# Swapping side chains on a minibinder for a Paniceae repeat protein

The binder covers a helical surface where aliphatic and aromatic side chains lie among a few polar and acidic ones. This surface belongs to the pentacotripeptide-repeat region of a PRORP domain-containing protein from Paniceae, and the sequence here may be just one domain of that protein.

Target sequence: MRQDNILPDLIAFNTLIHGYVKEENMDEAFNVFNIMEKEMKMGERGIEPDRYTYMSMINGHVAAGNSKEAFQLHDEMIHRGYAPDDKF

Starting minibinder, 92 residues: SRRSSSRMNIYIEWNNEGGKEAVKEFIEALEKELPDSDIYYLSDSDYNRVLISFEAKDKEVAKKLLDEHKDSIIKAASEDGSLLLDPASVNN

Modelled complex:
Amino acid sequence: MRQDNILPDLIAFNTLIHGYVKEENMDEAFNVFNIMEKEMKMGERGIEPDRYTYMSMINGHVAAGNSKEAFQLHDEMIHRGYAPDDKF
Amino acid sequence: SRRSSSRMNIYIEWNNEGGKEAVKEFIEALEKELPDSDIYYLSDSDYNRVLISFEAKDKEVAKKLLDEHKDSIIKAASEDGSLLLDPASVNN
Repeated sequence: MRQDNILPDLIAFNTLIHGYVKEENMDEAFNVFNIMEKEMKMGERGIEPDRYTYMSMINGHVAAGNSKEAFQLHDEMIHRGYAPDDKF
Repeated sequence: SRRSSSRMNIYIEWNNEGGKEAVKEFIEALEKELPDSDIYYLSDSDYNRVLISFEAKDKEVAKKLLDEHKDSIIKAASEDGSLLLDPASVNN
């Protein structure tokens, strides 16, 4: 059913995540990321985390010192077929 | 702000101590050459790898710096004689 008269699109999700990351609010950034993953699993709207999503989250965790989370997201990003800005 | 600024994410993985030292020199060069770039990095204590995050206000300068230090990192790994170990490569 659709009670979704205000459905964020991919750009809106990424804008929220980037904003929370810039505020150093990784808890709220993660909440938004989880909502994106739920949308992906439902498959109705074609919304899923993309490269920009992963890069924003990874950059946030690196700045916050969250080593485990940063590397886990990096590995997940690679598994999904995305690449960092540079790798060697 | 211009549209040229963006946050870059660099992943580096190595298998010897020479690579570790070259990566340290790269981070120091970033701090020296791009002082307004808000640089952060994290090492993985279980593996020889690092994630680096910084603002690249001019992507061409950042890319040139990366290219210049990539060769130094590869050379350091080579001179350390860590060789090759091979099995390397796991399966591929």

All structures and changes in binding are computational predictions, and none has been measured.

At the start, the binder lays three strands across the target's helices. Binder L51 sits among target I58, V62, A70, F71 and H74, with binder Y11 against F71 and H74, and binder L42 against V62, G65 and S67. Binder N9 and S53 hydrogen-bond to target N59, while binder R49 forms a salt bridge with target D75. Every swap below is in the binder.

## Step 1: Y40->N

Y40->N is predicted to be advantageous. On strand 2, the smaller asparagine still meets target V62 and A63, so an aromatic ring seems unnecessary here. Elsewhere, target D86 gains a backbone hydrogen bond with binder N9 and a contact with binder L66, which may account for the benefit. This variant becomes the running best.

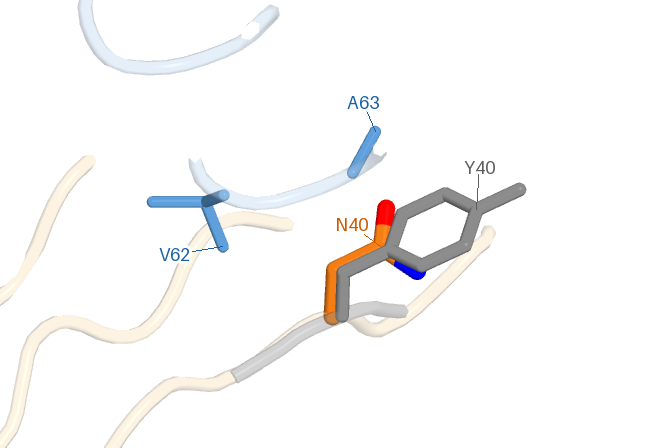
Y40->N beside target V62 and A63, with the old side chain gray, the new one orange and target residues blue. Throughout, dashed lines are the polar contacts of just the one model drawn; the text counts only contacts that most of the models share.

## Step 2: I73->Y

The prediction for I73->Y is severely damaging. The isoleucine on helix 2 rests against target F88, whereas the variant cannot be placed reliably on the target. A bulkier ring with a polar hydroxyl may fit poorly into this part of the binder. I73 stays.

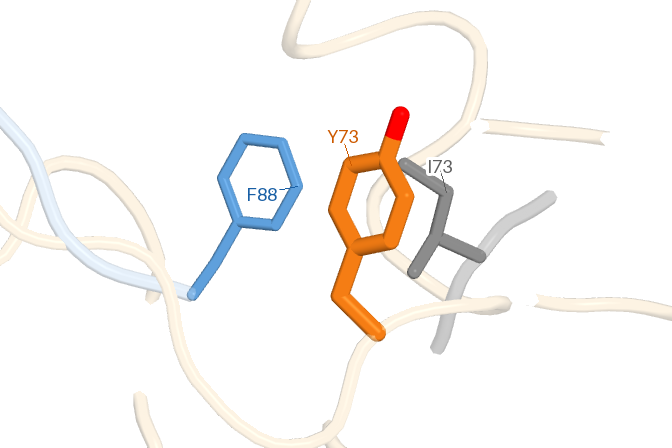
I73->Y near target F88, with the variant laid onto the earlier design's pose.

## Step 3: S43->I, I74->V and L83->G

Together, S43->I, I74->V and L83->G are predicted to be advantageous, and all three carry forward. Position 43 on strand 2 gives up a backbone hydrogen bond to target S67, loop position 83 stops grazing target F88, and position 74 on helix 2 has no stable contact either way. These contacts do not explain the gain. Binder I73 also leaves F88, suggesting that step 2 involves more than losing that contact.

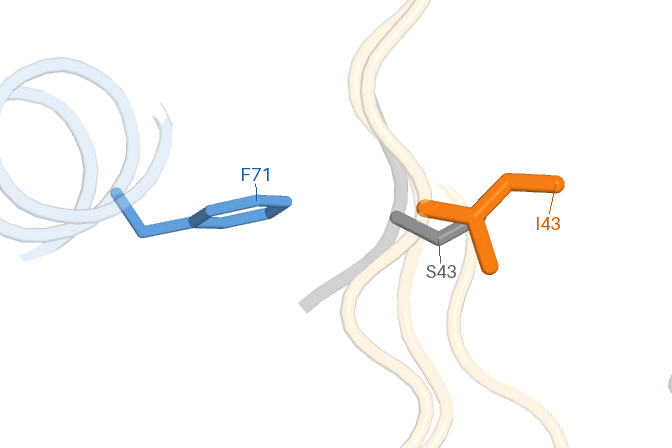
S43->I shown with target F71.

## Step 4: L42->F, K59->R and L66->K

Combining L42->F, K59->R and L66->K is predicted to be highly damaging, and the set is dropped. Beforehand, binder L42 lies against target V62, G65 and S67, binder L66 meets target F88, and binder K59 has no lasting contact. The variant has no dependable placement. Phenylalanine could crowd the first site, or lysine could bring charge into a nonpolar contact, but the effects cannot be separated.

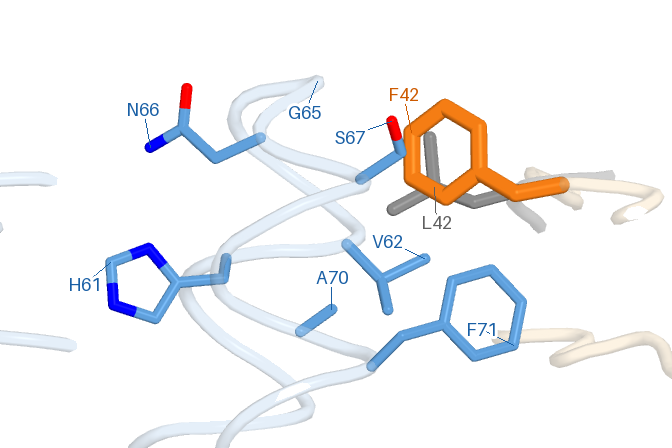
L42->F amid target H61, V62, G65, N66, S67, A70 and F71.

## Step 5: R7->A, Y11->V and S53->E

R7->A, Y11->V and S53->E come out as strongly damaging in the prediction. Binder R7 and S53 normally engage target N59, and binder Y11 covers target F71 and H74. With the swaps, the binder's position becomes uncertain. Alanine and valine remove reach, while glutamate puts a longer, charged group where serine fits beside target V62. Any of these could contribute, and none is kept.

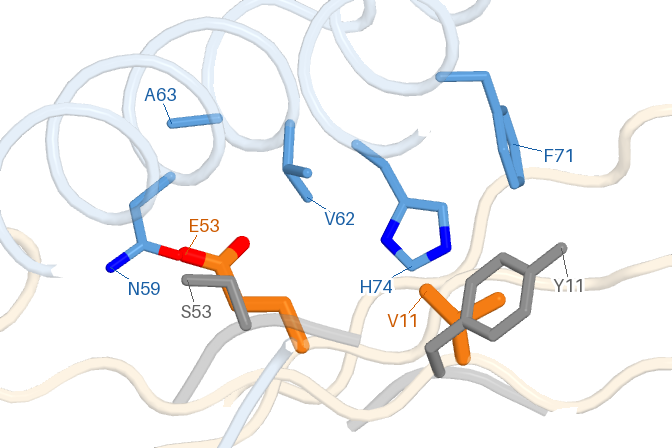
Y11->V and S53->E with target N59, V62, A63, F71 and H74.

## Step 6: Y11->D

On its own, Y11->D is predicted to be severely damaging. The tyrosine on strand 1 offers a broad face to the rings of target F71 and H74, and with aspartate no trustworthy arrangement emerges. A short, charged side chain probably covers those rings poorly and is costly to shield from water. The running best retains Y11.

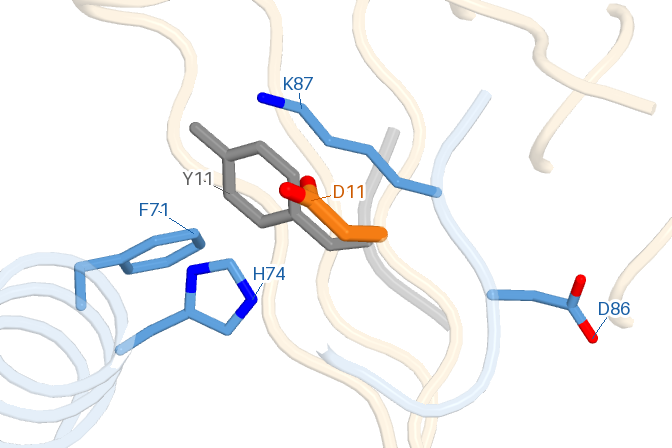
Y11->D with target F71, H74, D86 and K87.

## Step 7: P87->R

P87->R is computed to be advantageous and joins the running best. The proline on strand 4 has no stable contact, and the arginine comes near target K87, a pairing of like charges that should be unfavorable. However, the binder shifts: its A88 now contacts target F88 and shares a backbone hydrogen bond with it, while its S89 meets target P84. Removing proline's backbone constraint may help the strand settle along this target loop.

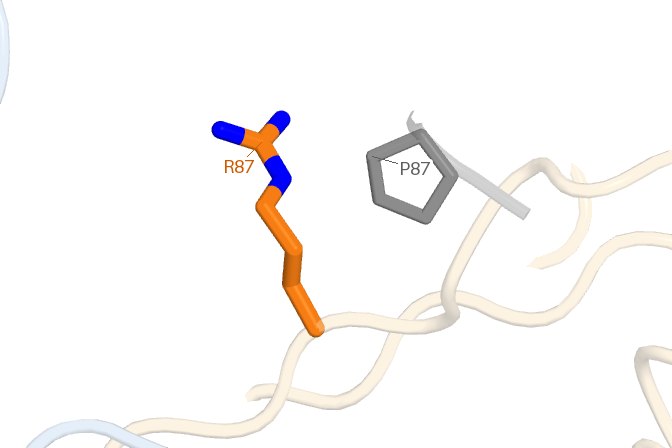
P87->R, with the old binder laid onto the new pose.

## Step 8: R2->E, S6->Y and Y41->F

R2->E, S6->Y and Y41->F are predicted to be tolerated, with no real change. Loop positions 2 and 6 make no persistent contact, and either ring at position 41 only brushes target V62. Binder R87 moves away from target K87 without evident benefit. The running best stands.

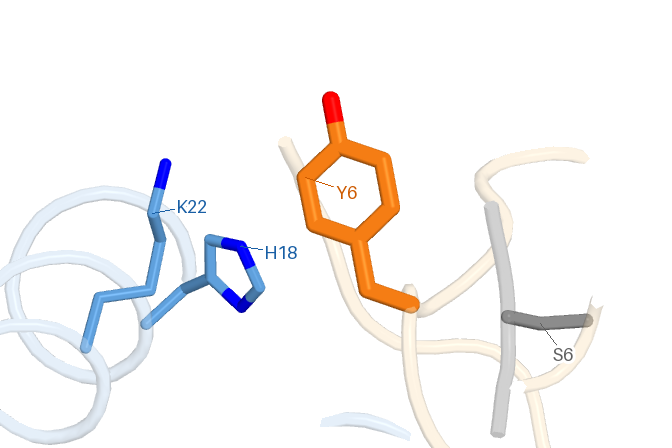
S6->Y shown with target H18 and K22.

## Step 9: N9->R

N9->R is predicted to be damaging and is discarded. The asparagine on strand 1 lightly touches target M55, I58 and N59, whereas arginine lies against target I58 and M77. Placing a charge between these nonpolar side chains may cost more than the closer packing returns.

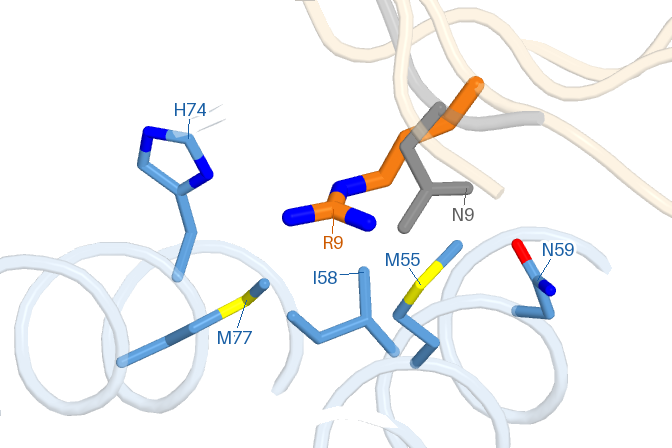
N9->R among target M55, I58, N59, H74 and M77.

## Step 10: E13->R

The charge reversal E13->R is modelled as tolerated, making little difference. Neither side chain at this strand 1 position holds a target contact, which may be why its charge matters little. Binder L51 picks up target I58, but the running best is unchanged.

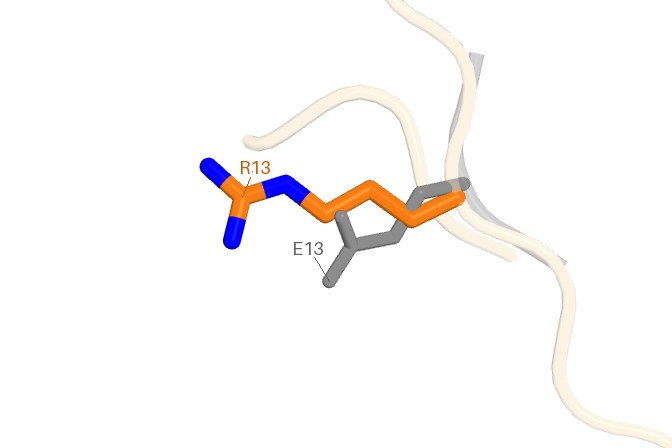
E13->R, with no target residue close enough to draw.

## Step 11: L66->F, K70->I and V90->P

As a group, L66->F, K70->I and V90->P are predicted to be damaging. Helix 2 positions 66 and 70 both lose target F88. On strand 4, P90 touches F88 but lacks valine's backbone hydrogen bonds to target D85 and D86, consistent with proline having no amide hydrogen to donate. Binder A88 loses F88 too. A looser hold on the target loop is the likely cause, and the swaps are left behind.

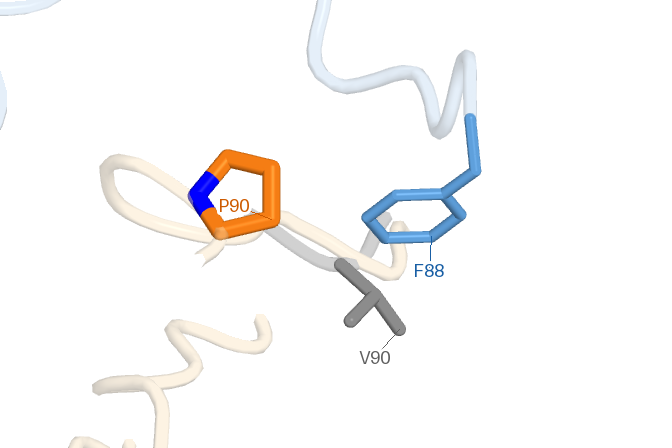
V90->P near target F88, with the old binder laid onto the new pose.

## Step 12: S6->Y, Y41->F and D80->M

S6->Y, Y41->F and D80->M are predicted to be very damaging and are not adopted. None of the new side chains holds a target contact, yet binder N40 loses target A63, binder L51 loses target A70, and binder S53 loses its hydrogen bond to target N59. Since the first two swaps appear in step 8's tolerated set, an indirect effect of loop swap D80->M is plausible, though it is not tested alone.

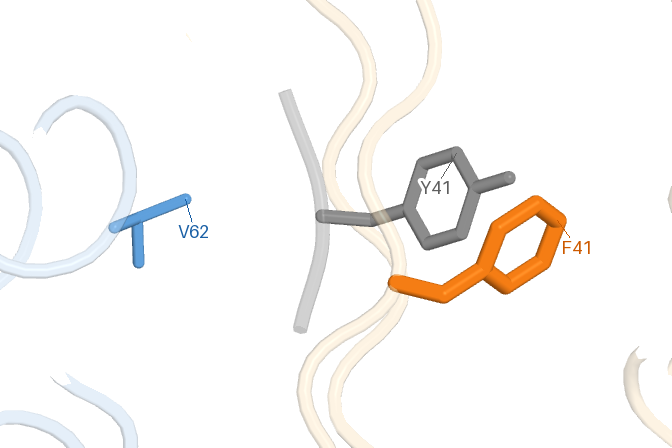
Y41->F beside target V62.

## Step 13: R3->P, S6->Y and N9->L

The prediction for R3->P, S6->Y and N9->L is advantageous, and all three enter the running best. The two loop positions remain without stable contacts. Leucine nestles against target M55, I58 and N59, which asparagine only skims, and the binder shifts, releasing the contacts of its A88 and S89 with target F88 and P84. A nonpolar side chain plausibly suits this patch better than step 9's arginine, although the loop swaps may share the credit.

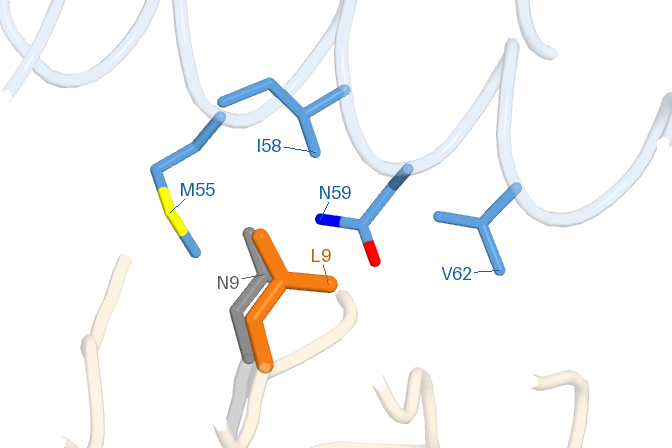
N9->L with target M55, I58, N59 and V62.

## Step 14: L85->V

L85->V is expected to be tolerated, with essentially no effect. Neither residue in this loop engages the target. Binder S89 and N91 gain contacts with target P84, and N91 hydrogen-bonds to target R51, but these additions bring no clear benefit. L85 stays.

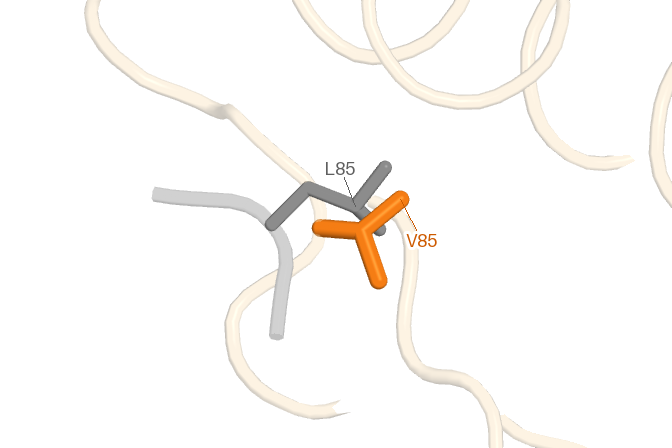
L85->V, with no target residue near enough to show.

## Step 15: Y11->L, K63->R and S89->E

Y11->L, K63->R and S89->E are jointly predicted to be damaging, so the running best holds. Leucine still reaches target F71 and H74, arginine preserves helix 2's salt bridge to target D86, and glutamate hydrogen-bonds to H74 while leaning on target P84. The binder shifts, however, and its L9 loses target N59. The shift or the missing tyrosine ring may outweigh the added bond.

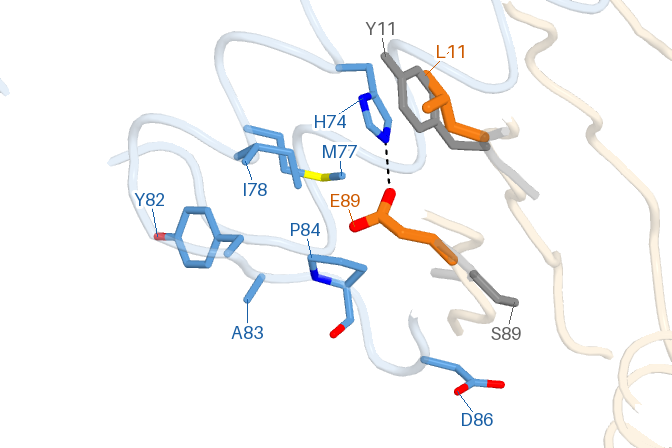
Y11->L and S89->E with target residues including H74, P84 and D86.

## Step 16: Y11->L, R87->P and A88->I

Y11->L with R87->P and A88->I is computed to be damaging and is set aside. As the binder shifts, leucine keeps target H74 but loses F71. Binder positions 87 and 88 surrender their faint contacts with the target loop, and binder K63 loses its salt bridge to target D86. Y11->L again accompanies a setback, but restoring proline also undoes step 7, so the cause is unresolved.

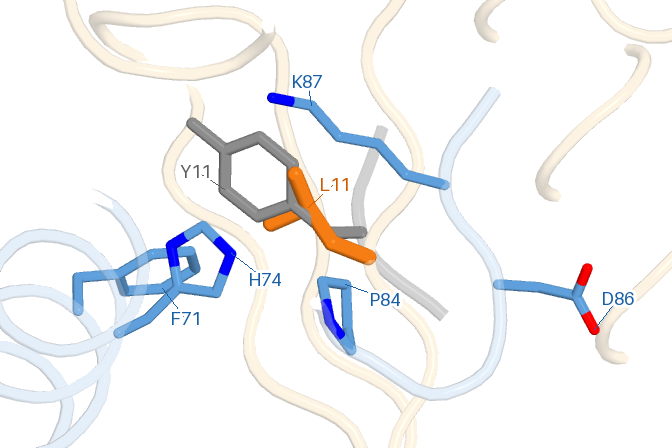
Y11->L with target F71, H74, P84, D86 and K87.

## Step 17: S82->N

S82->N is predicted to be tolerated, leaving the design about level. Both small polar residues occupy a loop without a lasting target contact. Binder A88 and S89 recover their contacts with target F88 and P84, suggesting that these are not decisive here. The running best keeps serine.

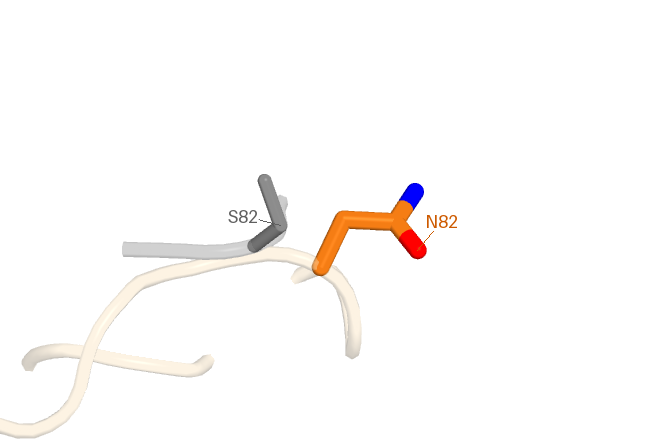
S82->N, with no target residue within drawing distance.

## Step 18: L9->V, L51->I and K63->R

Though chemically conservative, L9->V, L51->I and K63->R are predicted to be damaging together. The shorter valine retains target M55 but loses I58 and N59. Isoleucine on strand 3 keeps target V62, A70, F71 and H74, and arginine keeps the bridge to target D86 while adding F88. Lost reach at binder position 9 is the most visible explanation, though altered branching at 51 could also matter. The set is dropped.

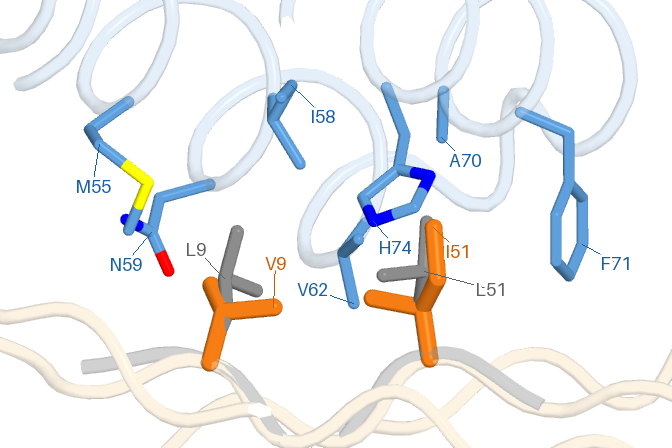
L51->I and L9->V with target M55, I58, N59, V62, A70, F71 and H74.

## The final design

The overall best is the design from step 13, which is predicted to bind far better than the start and has a confidently modelled interface. It carries R3->P, S6->Y, N9->L, Y40->N, S43->I, I74->V, L83->G and P87->R.

Final sequence: SRPSSYRMLIYIEWNNEGGKEAVKEFIEALEKELPDSDINYLIDSDYNRVLISFEAKDKEVAKKLLDEHKDSIVKAASEDGSGLLDRASVNN

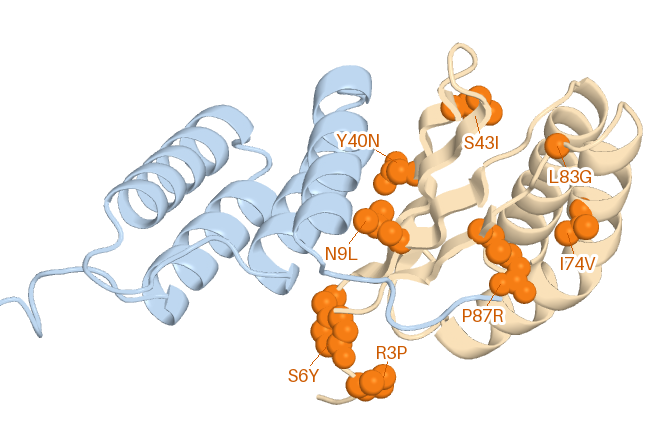
The whole final complex, with the target pale blue, the binder pale orange and side chains that differ from the start as orange spheres.

## What this target wants from a binder

The predictions favor a sheet with a nonpolar center. Binder L51 covers target V62, A70, F71 and H74, flanked by an aromatic residue at binder position 11 and leucine at 42. Position 9 appears to need an uncharged side chain long enough to span target M55, I58 and N59, while asparagine suffices at binder position 40.

Around this center, the favored design pairs binder S53 and R7 with target N59, forms salt bridges from binder R49 and K63 to target D75 and D86, and rests binder L66 on target F88. On strand 4, arginine is preferred to proline at position 87.

The clearest binder changes to avoid, each predicted to be damaging alone, are aspartate at 11, arginine at 9 and tyrosine at 73. Grouped swaps also caution against shrinking Y11 or L9, enlarging L42 or S53, replacing L66 or D80, and putting proline in strand 4.